The target is a bacterial cupin superfamily barrel domain protein.

Target sequence: MNKHPDSGNLVPGVAHNMTDLVTTQPGAIVSRTLTQTPVGTLTLFAFAEGQALSEHSAPFDAFVQVLAGRAEITIGGEVVSAKAGDLVVMPADIPHAVNAATDMKMLLTMFRTQQPA

Starting antibody Fv, with its heavy (H:) and light (L:) chains each numbered sequentially: VH: QVQLQQSGPRLVRPSQTLSLTCAISGDSSPSVGALYSWIRQSPSRGLEWLGRTDLEDKDWNDYAVSVKSRITVNPDTSRNQFTLQLNSVTPEDTALYYCAREELDKLIFTSSGFVYWGQGTLVTVSS VL: QSALTQPASVSGSPGQSITISCTGTSSDVKNIYLVNWYQQHPDKAPKVLLYETSKRASGVSSRFSGSKSGNTASLTISGLQAEDQADYHCSSYIKGIGYVFGGGTKLTVL

Structure prediction before any mutation:
């Protein structure tokens, strides 16, 4: 079982434009895990317009950074509109969904280590 | 095919600590993560989730509010197992105790519910 | 009392469809969004049937389906078979509390 997939994926010490690392495919959601460690993950997503991650929850805090396009993000029943440059916090154990209002790219950052006191 | 095997004493005196161990074996899909829980069942309260831990992060835990002051769930990654410690038990803690594994989607970490369960350990708290 | 309320029992004849409800009824359970369903035969551990309200676990028959309306989730079993006779439990994770299980429903196949 391999839980650390980042060996050889990106050259260290070189700047990478994240929107170039994943390509939108018609009618689909494409993902690319940039790094995954015991303490967290960085994953890129490319959504075709109208595609969605349906409502779900996770036991870890998650952060969505929209890199291109627009998203409608539902968190605990409330909708947040987000565009390129925006960051949205999705707290652990709160249901959320992500809908692409346009072709959209985002970075998902997930932290696994900290339990609220 | 993951398997969970429980061990531990079946009789505990009031005011003492209930301790159980769950050993994990078998292969899992590399596309999933896991969290490990203790769940108990009694005629009076039905199924009751007690808490969970992440074997890959010994500082991460999540406890039911009802037992939070008395519970510790400890991962032991080197032995691929985890333990329950429930302090200051009373006869109301008498129950059938299960360990269980919840699988997390590797991409977005959504839970598939408790997919694997241990065989169950009936623990009686009595003088 | 459980924060999730289920009927104590339901019954049906082979070939019929039945529905088991699970409702958030305590002040601590204002909104249920995601519900898991478990089947438990006598003397056995529960077995997950559905997760995220309507998604079937691996190997679970398409006769089992789930839905939610408002603060009530429903498990529907179509084409009822003798082997479906069991206890059924709903569960949801409530932030601030943890996982909560309903009181369970005994399904009798007549």
């Amino acid at each position: 079982m391999n839980k650390h997939p980042d060996s050889g994926n990106l050259v260290p010490g070189v700047a990478h434009n994240m929107t170039d690392l994943v390509t939108t495919q018609p009618g689909a959601i494409v993902s690319r895990t940039l790094t995954q460690t015991p303490v967290g993950t960085l994953t890129l997503f490319a959504f075709a317009e109208g595609q969605a991650l349906s409502e779900h929850s996770a036991p870890f805090d998650a952060f969505v950074q929209v890199l291109a396009g627009r998203a409608e993000i539902t968190i605990g029943g409330e909708v947040v509109s987000a565009k390129a440059g925006d960051l949205v916090v999705m707290p652990a154990d709160i249901p959320h969904a992500v809908n692409a209002a346009t072709d959209m790219k985002m970075l998902l950052t997930m932290f696994r280590t900290q339990q609220p006191a | 095919q993951v398997q969970l095997q429980q061990s531990g004493p079946r009789l505990v005196r009031p005011s003492q600590t209930l301790s159980l161990t769950c050993a994990i074996s078998g292969d899992s899909s590399p596309s999933v993560g896991a969290l490990y829980s203790w769940i108990r069942q009694s005629p009076s309260r039905g199924l009751e989730w007690l808490g969970r831990t992440d074997l890959e992060d010994k500082d991460w835990n999540d406890y039911a509010v009802s037992v939070k002051s008395r519970i510790t769930v400890n991962p032991d990654t080197s032995r691929n197992q985890f333990t329950l410690q429930l302090n200051s038990v009373t006869p109301e803690d008498t129950a059938l105790y299960y360990c269980a594994r919840e699988e997390l989607d590797k991409l977005i970490f959504t839970s598939s519910g408790f997919v694997y369960w241990g065989q169950g350990t009936l623990v009686t708290v009595s003088s | 009392q459980s924060a999730l309320t289920q009927p104590a029992s339901v019954s049906g004849s082979p070939g019929q469809s039945i529905t088991i409800s699970c409702t958030g009824t305590s002040s601590d359970v204002k909104n249920i969004y995601l519900v898991n369903w478990y089947q438990q035969h006598p003397d056995k551990a529960p077995k997950v049937l559905l997760y995220e309200t309507s998604k079937r676990a691996s190997g679970v028959s398409s006769r089992f389906s789930g839905s939610k309306s408002g603060n009530t989730a429903s498990l529907t079993i179509s084409g009822l078979q003798a082997e479906d006779q069991a206890d059924y439990h709903c569960s949801s994770y409530i932030k601030g509390i943890g996982y909560v299980f309903g009181g369970g429903t005994k399904l009798t196949v007549l």

All structures and binding outcomes here are computed predictions, not measurements.

Would H:D59W together with H:F109G help or hurt the interaction with the target? Hurt, and badly, in the prediction. In the starting design, H:D59 in CDR-H2 has no steady partner, while H:F109 in CDR-H3 rests against target T41, F60 and M110. The variant cannot be placed reliably, and this pair alone cannot show which replacement is responsible. The starting design remains the template, the best design so far.

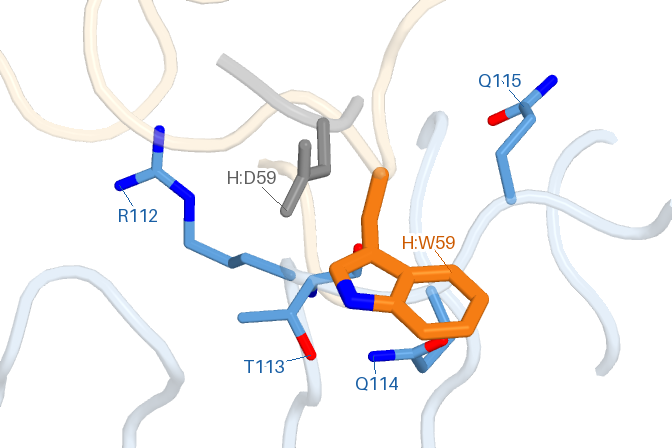
H:D59W overlaid on the template's pose near target R112 to Q115, with the old side chain gray, the new one orange and target residues blue. Here and below, any dashes link polar atoms that lie close in one sampled model; the text goes by what most predictions agree on, which may be fewer bonds.

If we swap in H:D59W alone, does the binder hold onto the target any differently? Yes, it is predicted to lose much of its hold, again with no dependable binding geometry. This replacement is therefore damaging by itself. Since the aspartate has no steady target contact to lose, the contacts do not explain why.

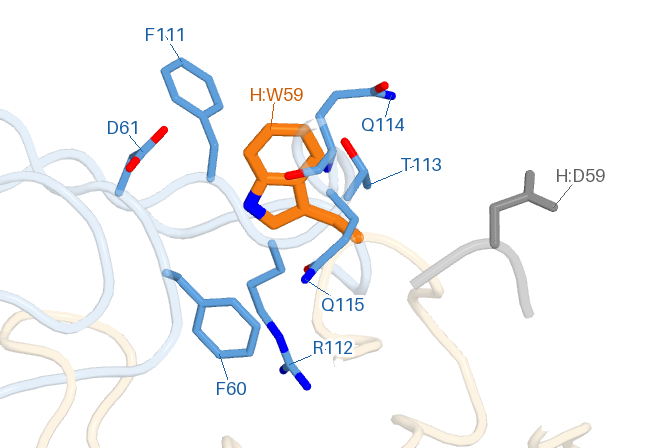
H:D59W overlaid on the template's pose near target F60, D61 and F111 to Q115.

Could H:L107R shift the binder's affinity? Yes, it is expected to reduce binding. This CDR-H3 leucine only grazes target S31, T33, T43 and L108, and the arginine variant finds no convincing placement. A long, charged side chain may be hard to accommodate against these uncharged strand residues.

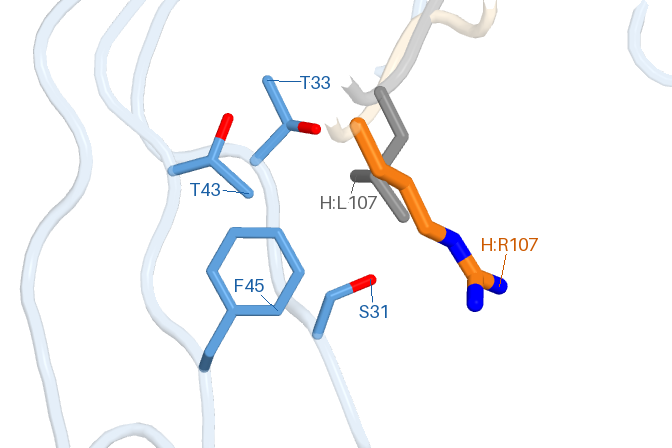
H:L107R beside target S31, T33, T43 and F45.

Is complex formation favoured or disfavoured by H:G33F? Neither; predicted binding is about level, and the template stays. The CDR-H1 glycine has no steady contact, whereas phenylalanine reaches target F60 and R112, and H:I108 picks up target L53. These gains may be cancelled elsewhere, as H:L104 leaves target F60 and H:T110 loses its hydrogen bond to the backbone of target S57.

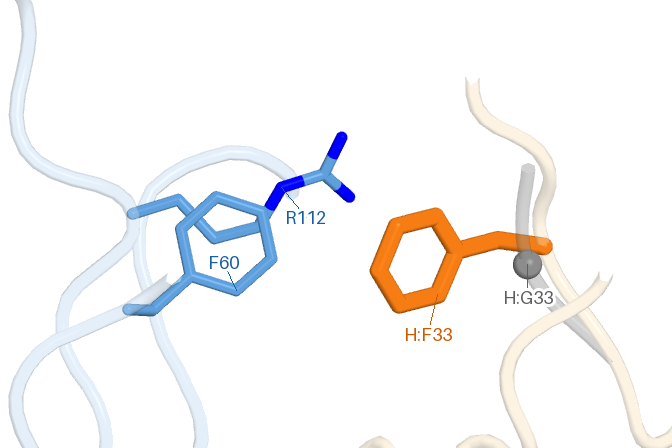
H:G33F beside target F60 and R112.

What is the net effect of altering the template with H:W60T? A large loss in predicted binding. The CDR-H2 tryptophan lies against target P59, F60 and Q114, and with threonine no reliable arrangement emerges. So small a side chain probably cannot cover the proline and phenylalanine rings as the broad indole does.

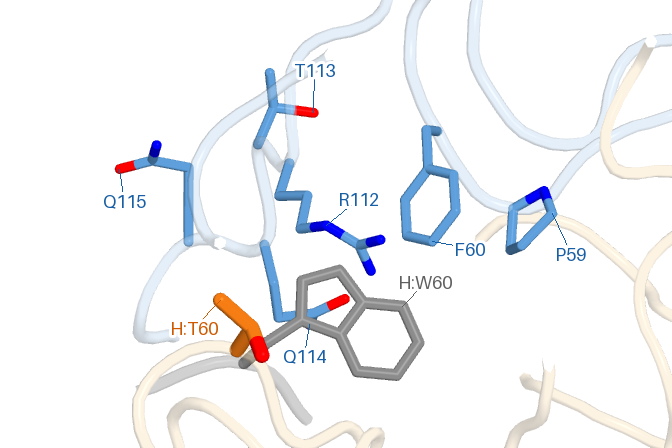
H:W60T beside target P59, F60 and R112 to Q115.

Is binding diminished or enhanced in the H:D54R variant? It is predicted to be enhanced, and this becomes the template. The CDR-H2 aspartate forms a salt bridge with target R112. Arginine instead hydrogen-bonds to the backbone of target P38 and R112 and lies along target F60 and R112. Elsewhere, H:W60 gains target T113, H:F109 gains target R112, and H:N61 makes a backbone hydrogen bond to target Q114. Together these seem to outweigh bringing two positive charges close.

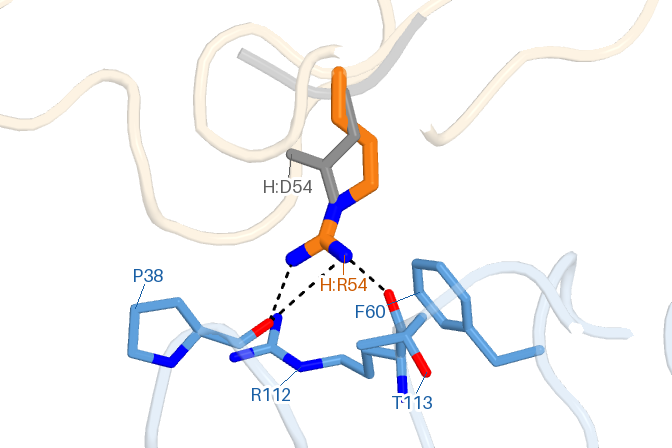
H:D54R among target P38, F60, R112 and T113.

Would H:D57V help or hurt the interaction? Help, according to the prediction, and it is carried forward. The aspartate merely brushes target R112, T113 and Q114, while valine settles against target P38. A small nonpolar side chain suits a proline ring, which plausibly more than repays the contact L:Y33 loses with target E55.

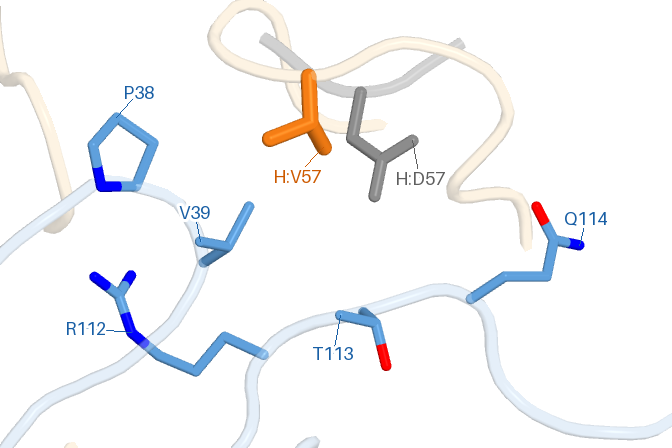
H:D57V near target P38, V39 and R112 to Q114.

If we swap in H:F109G, does the binder hold on any differently? Not really; modelled binding is about the same, and the template keeps phenylalanine. Its ring meets target T41, F60, M110 and R112, whereas glycine only skims target S57 to P59, M110 and R112. H:T110 also loses touch with target H56. The contacts do not explain why this costs so little.

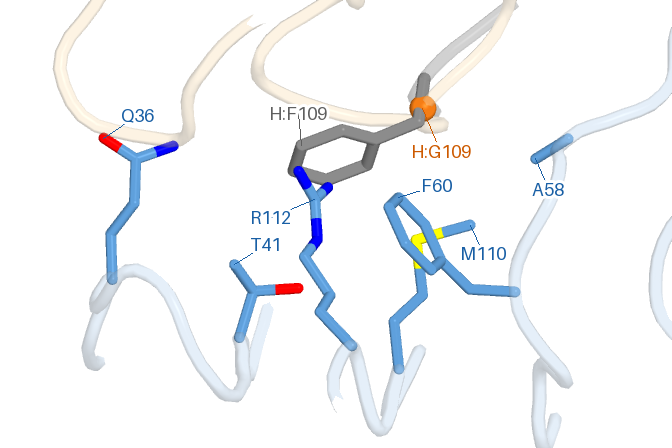
H:F109G beside target T41, F60, M110 and R112.

Could H:S31K with H:F109K shift the affinity? Yes, predicted binding falls sharply, with no trustworthy placement. H:S31 has no steady target contact, while H:F109 occupies a largely nonpolar patch bordered by target R112. Since glycine is tolerated there, adding a positive charge may matter more than removing the ring, but neither lysine is tested alone.

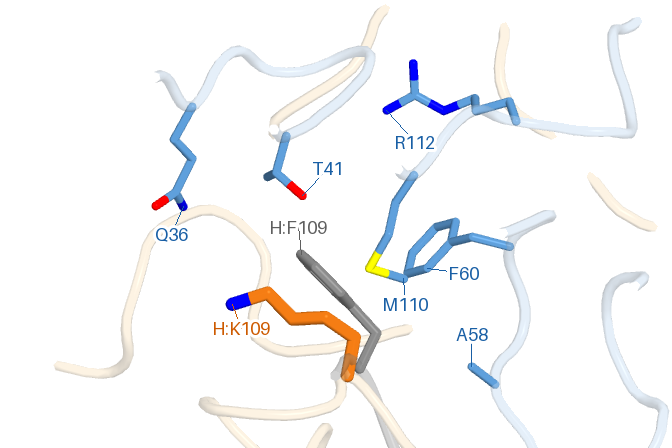
H:F109K beside target T41, F60, M110 and R112.

Is complex formation favoured or disfavoured by H:T110S? Favoured, as computed, and serine joins the template. Both side chains sit against target H56, but L:K55 now hydrogen-bonds to target S54. Removing a methyl group from CDR-H3 may let the light chain settle closer to this target loop.

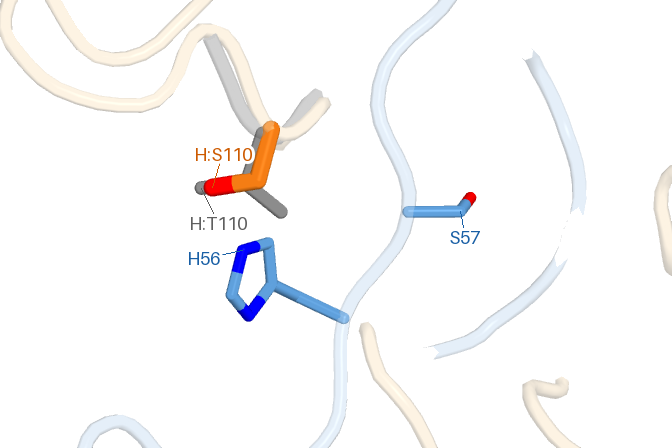
H:T110S beside target H56 and S57.

What is the net effect of combining H:G33E and L:E52N? A gain in predicted binding, and both enter the template. H:E33 forms a salt bridge with target R112, where glycine had no steady partner. In CDR-L2, L:E52 leans on target H56, while asparagine only grazes target E55 and H56. H:K106 also gains a backbone hydrogen bond to target Q36. The new charge pair is a plausible cause, though the two replacements cannot be credited separately.

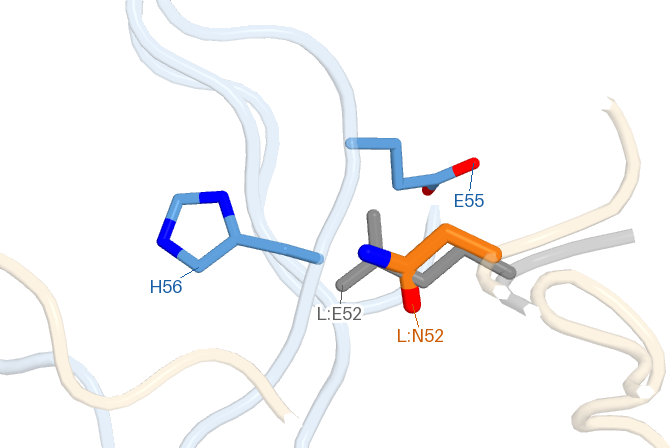
L:E52N beside target E55 and H56.

Is binding diminished or enhanced in the H:L107H variant? Diminished, the prediction says. Leucine now contacts target S31; histidine keeps that contact, adds a hydrogen bond to it and reaches target T43 and F45. However, the bond from H:K106 to target Q36 disappears. As with arginine, a more polar side chain may suit this strand surface poorly, despite its added contacts.

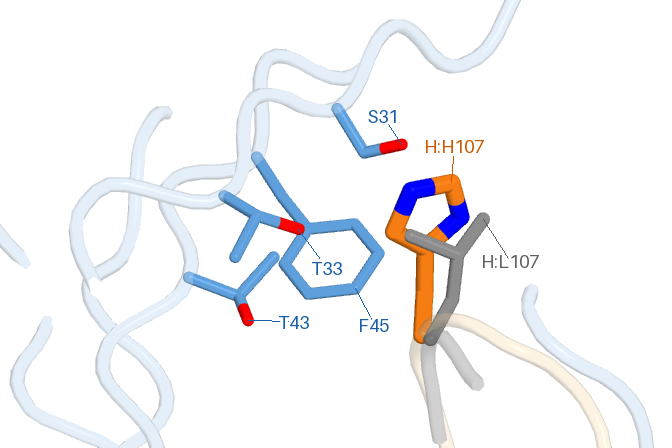
H:L107H beside target S31, T33, T43 and F45.

Would H:S110L with L:N52K help or hurt? Hurt, by a large predicted margin. Serine rests on target H56, but leucine makes only glancing contact with target H56 and S57. Lysine trades asparagine's faint contacts for a hydrogen bond to target S54, while L:Y33 loses target G77 and L:L34 loses target P95. Added bulk may push the light chain out of position, though either replacement could be responsible.

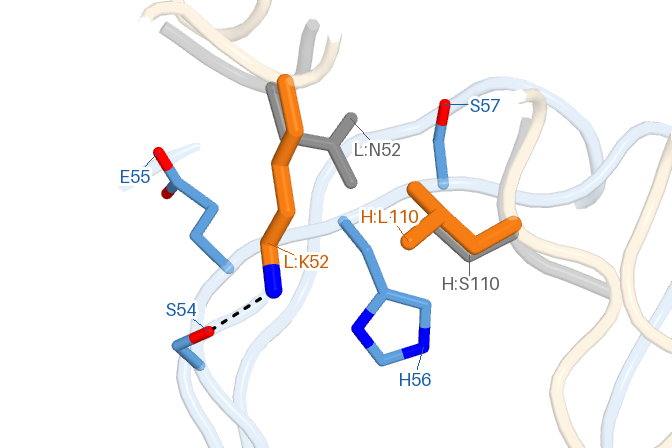
L:N52K and H:S110L along target S54 to S57.

If we swap in H:E56F, does the binder hold on any differently? Yes, its modelled hold weakens. Both side chains scarcely reach target P38. H:V57 gains target V39, but H:K106 loses its backbone hydrogen bond to target Q36. That loss, or an aromatic ring left with little to cover, may explain the decline.

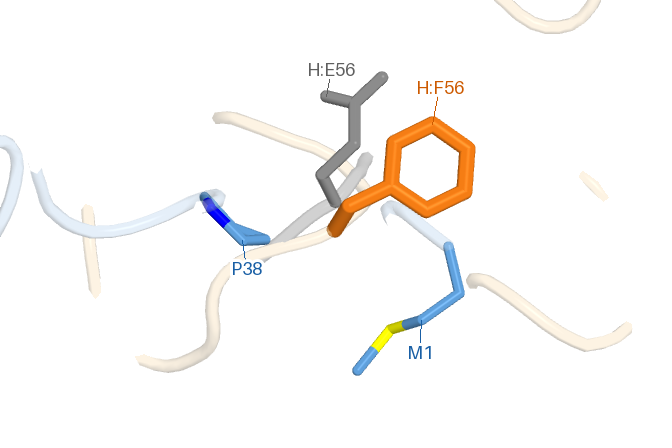
H:E56F near target M1 and P38.

Could H:W60M shift the affinity? Yes, it is expected to reduce binding greatly. Tryptophan spans target P59, F60, T113 and Q114, whereas methionine just brushes the first two, and H:N61 loses its bond to target Q114. With threonine also faring poorly, this position appears to need a broad, flat ring, beyond simple hydrophobicity.

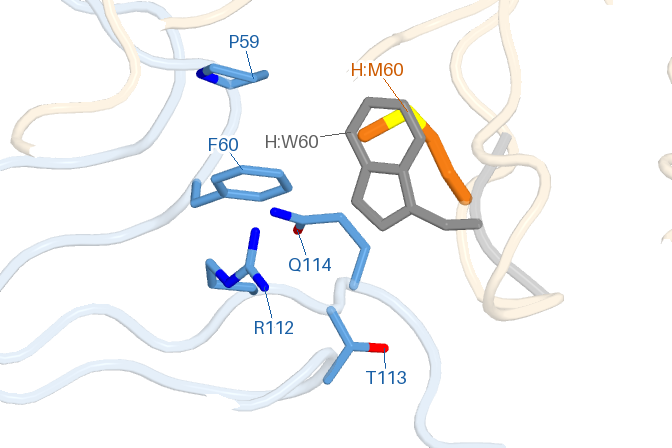
H:W60M beside target P59, F60 and R112 to Q114.

Which design ranks highest overall? The template carrying H:G33E, H:D54R, H:D57V, H:T110S and L:E52N. It has a confidently modelled interface and is predicted to bind far better than the starting design.

Final sequence: VH: QVQLQQSGPRLVRPSQTLSLTCAISGDSSPSVEALYSWIRQSPSRGLEWLGRTRLEVKDWNDYAVSVKSRITVNPDTSRNQFTLQLNSVTPEDTALYYCAREELDKLIFSSSGFVYWGQGTLVTVSS VL: QSALTQPASVSGSPGQSITISCTGTSSDVKNIYLVNWYQQHPDKAPKVLLYNTSKRASGVSSRFSGSKSGNTASLTISGLQAEDQADYHCSSYIKGIGYVFGGGTKLTVL

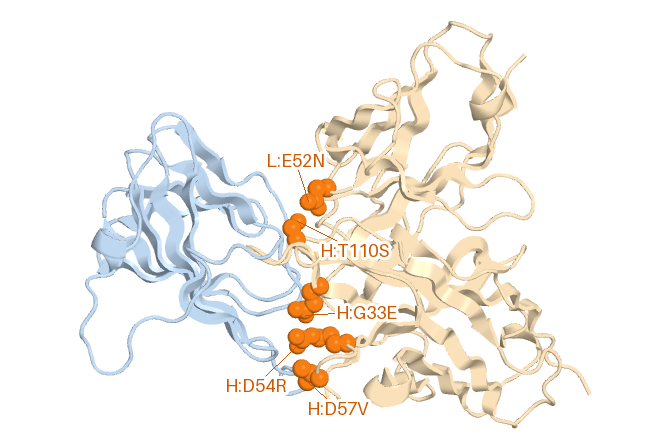
The whole final complex, with the target pale blue, the binder pale orange and side chains that differ from the start as orange spheres.

What does this target want from a binder? The predictions favour close coverage of its loops by CDR-H2: tryptophan at H:60 over target P59 and F60, arginine at H:54 bonding to the backbone of target P38 and R112, and a small nonpolar valine at H:57 against target P38. In CDR-H3 they favour leucine at H:107 and a compact serine at H:110 beside target H56. Glutamate at H:33, facing target R112, is favoured in combination with asparagine at L:52. Around target D93 to P95, the salt bridge from H:R52 and contacts from L:Y33, L:L34, L:Y93 and L:K95 also support the modelled interface, though no variant tests them.

The predictions argue against shrinking H:W60, placing tryptophan at H:59 or phenylalanine at H:56, and putting arginine or histidine at H:107. They also disfavour the paired lysines at H:31 and H:109, and leucine at H:110 paired with lysine at L:52. Contacts alone are an uncertain guide: adding a ring at H:33 or removing one at H:109 leaves predicted binding about level.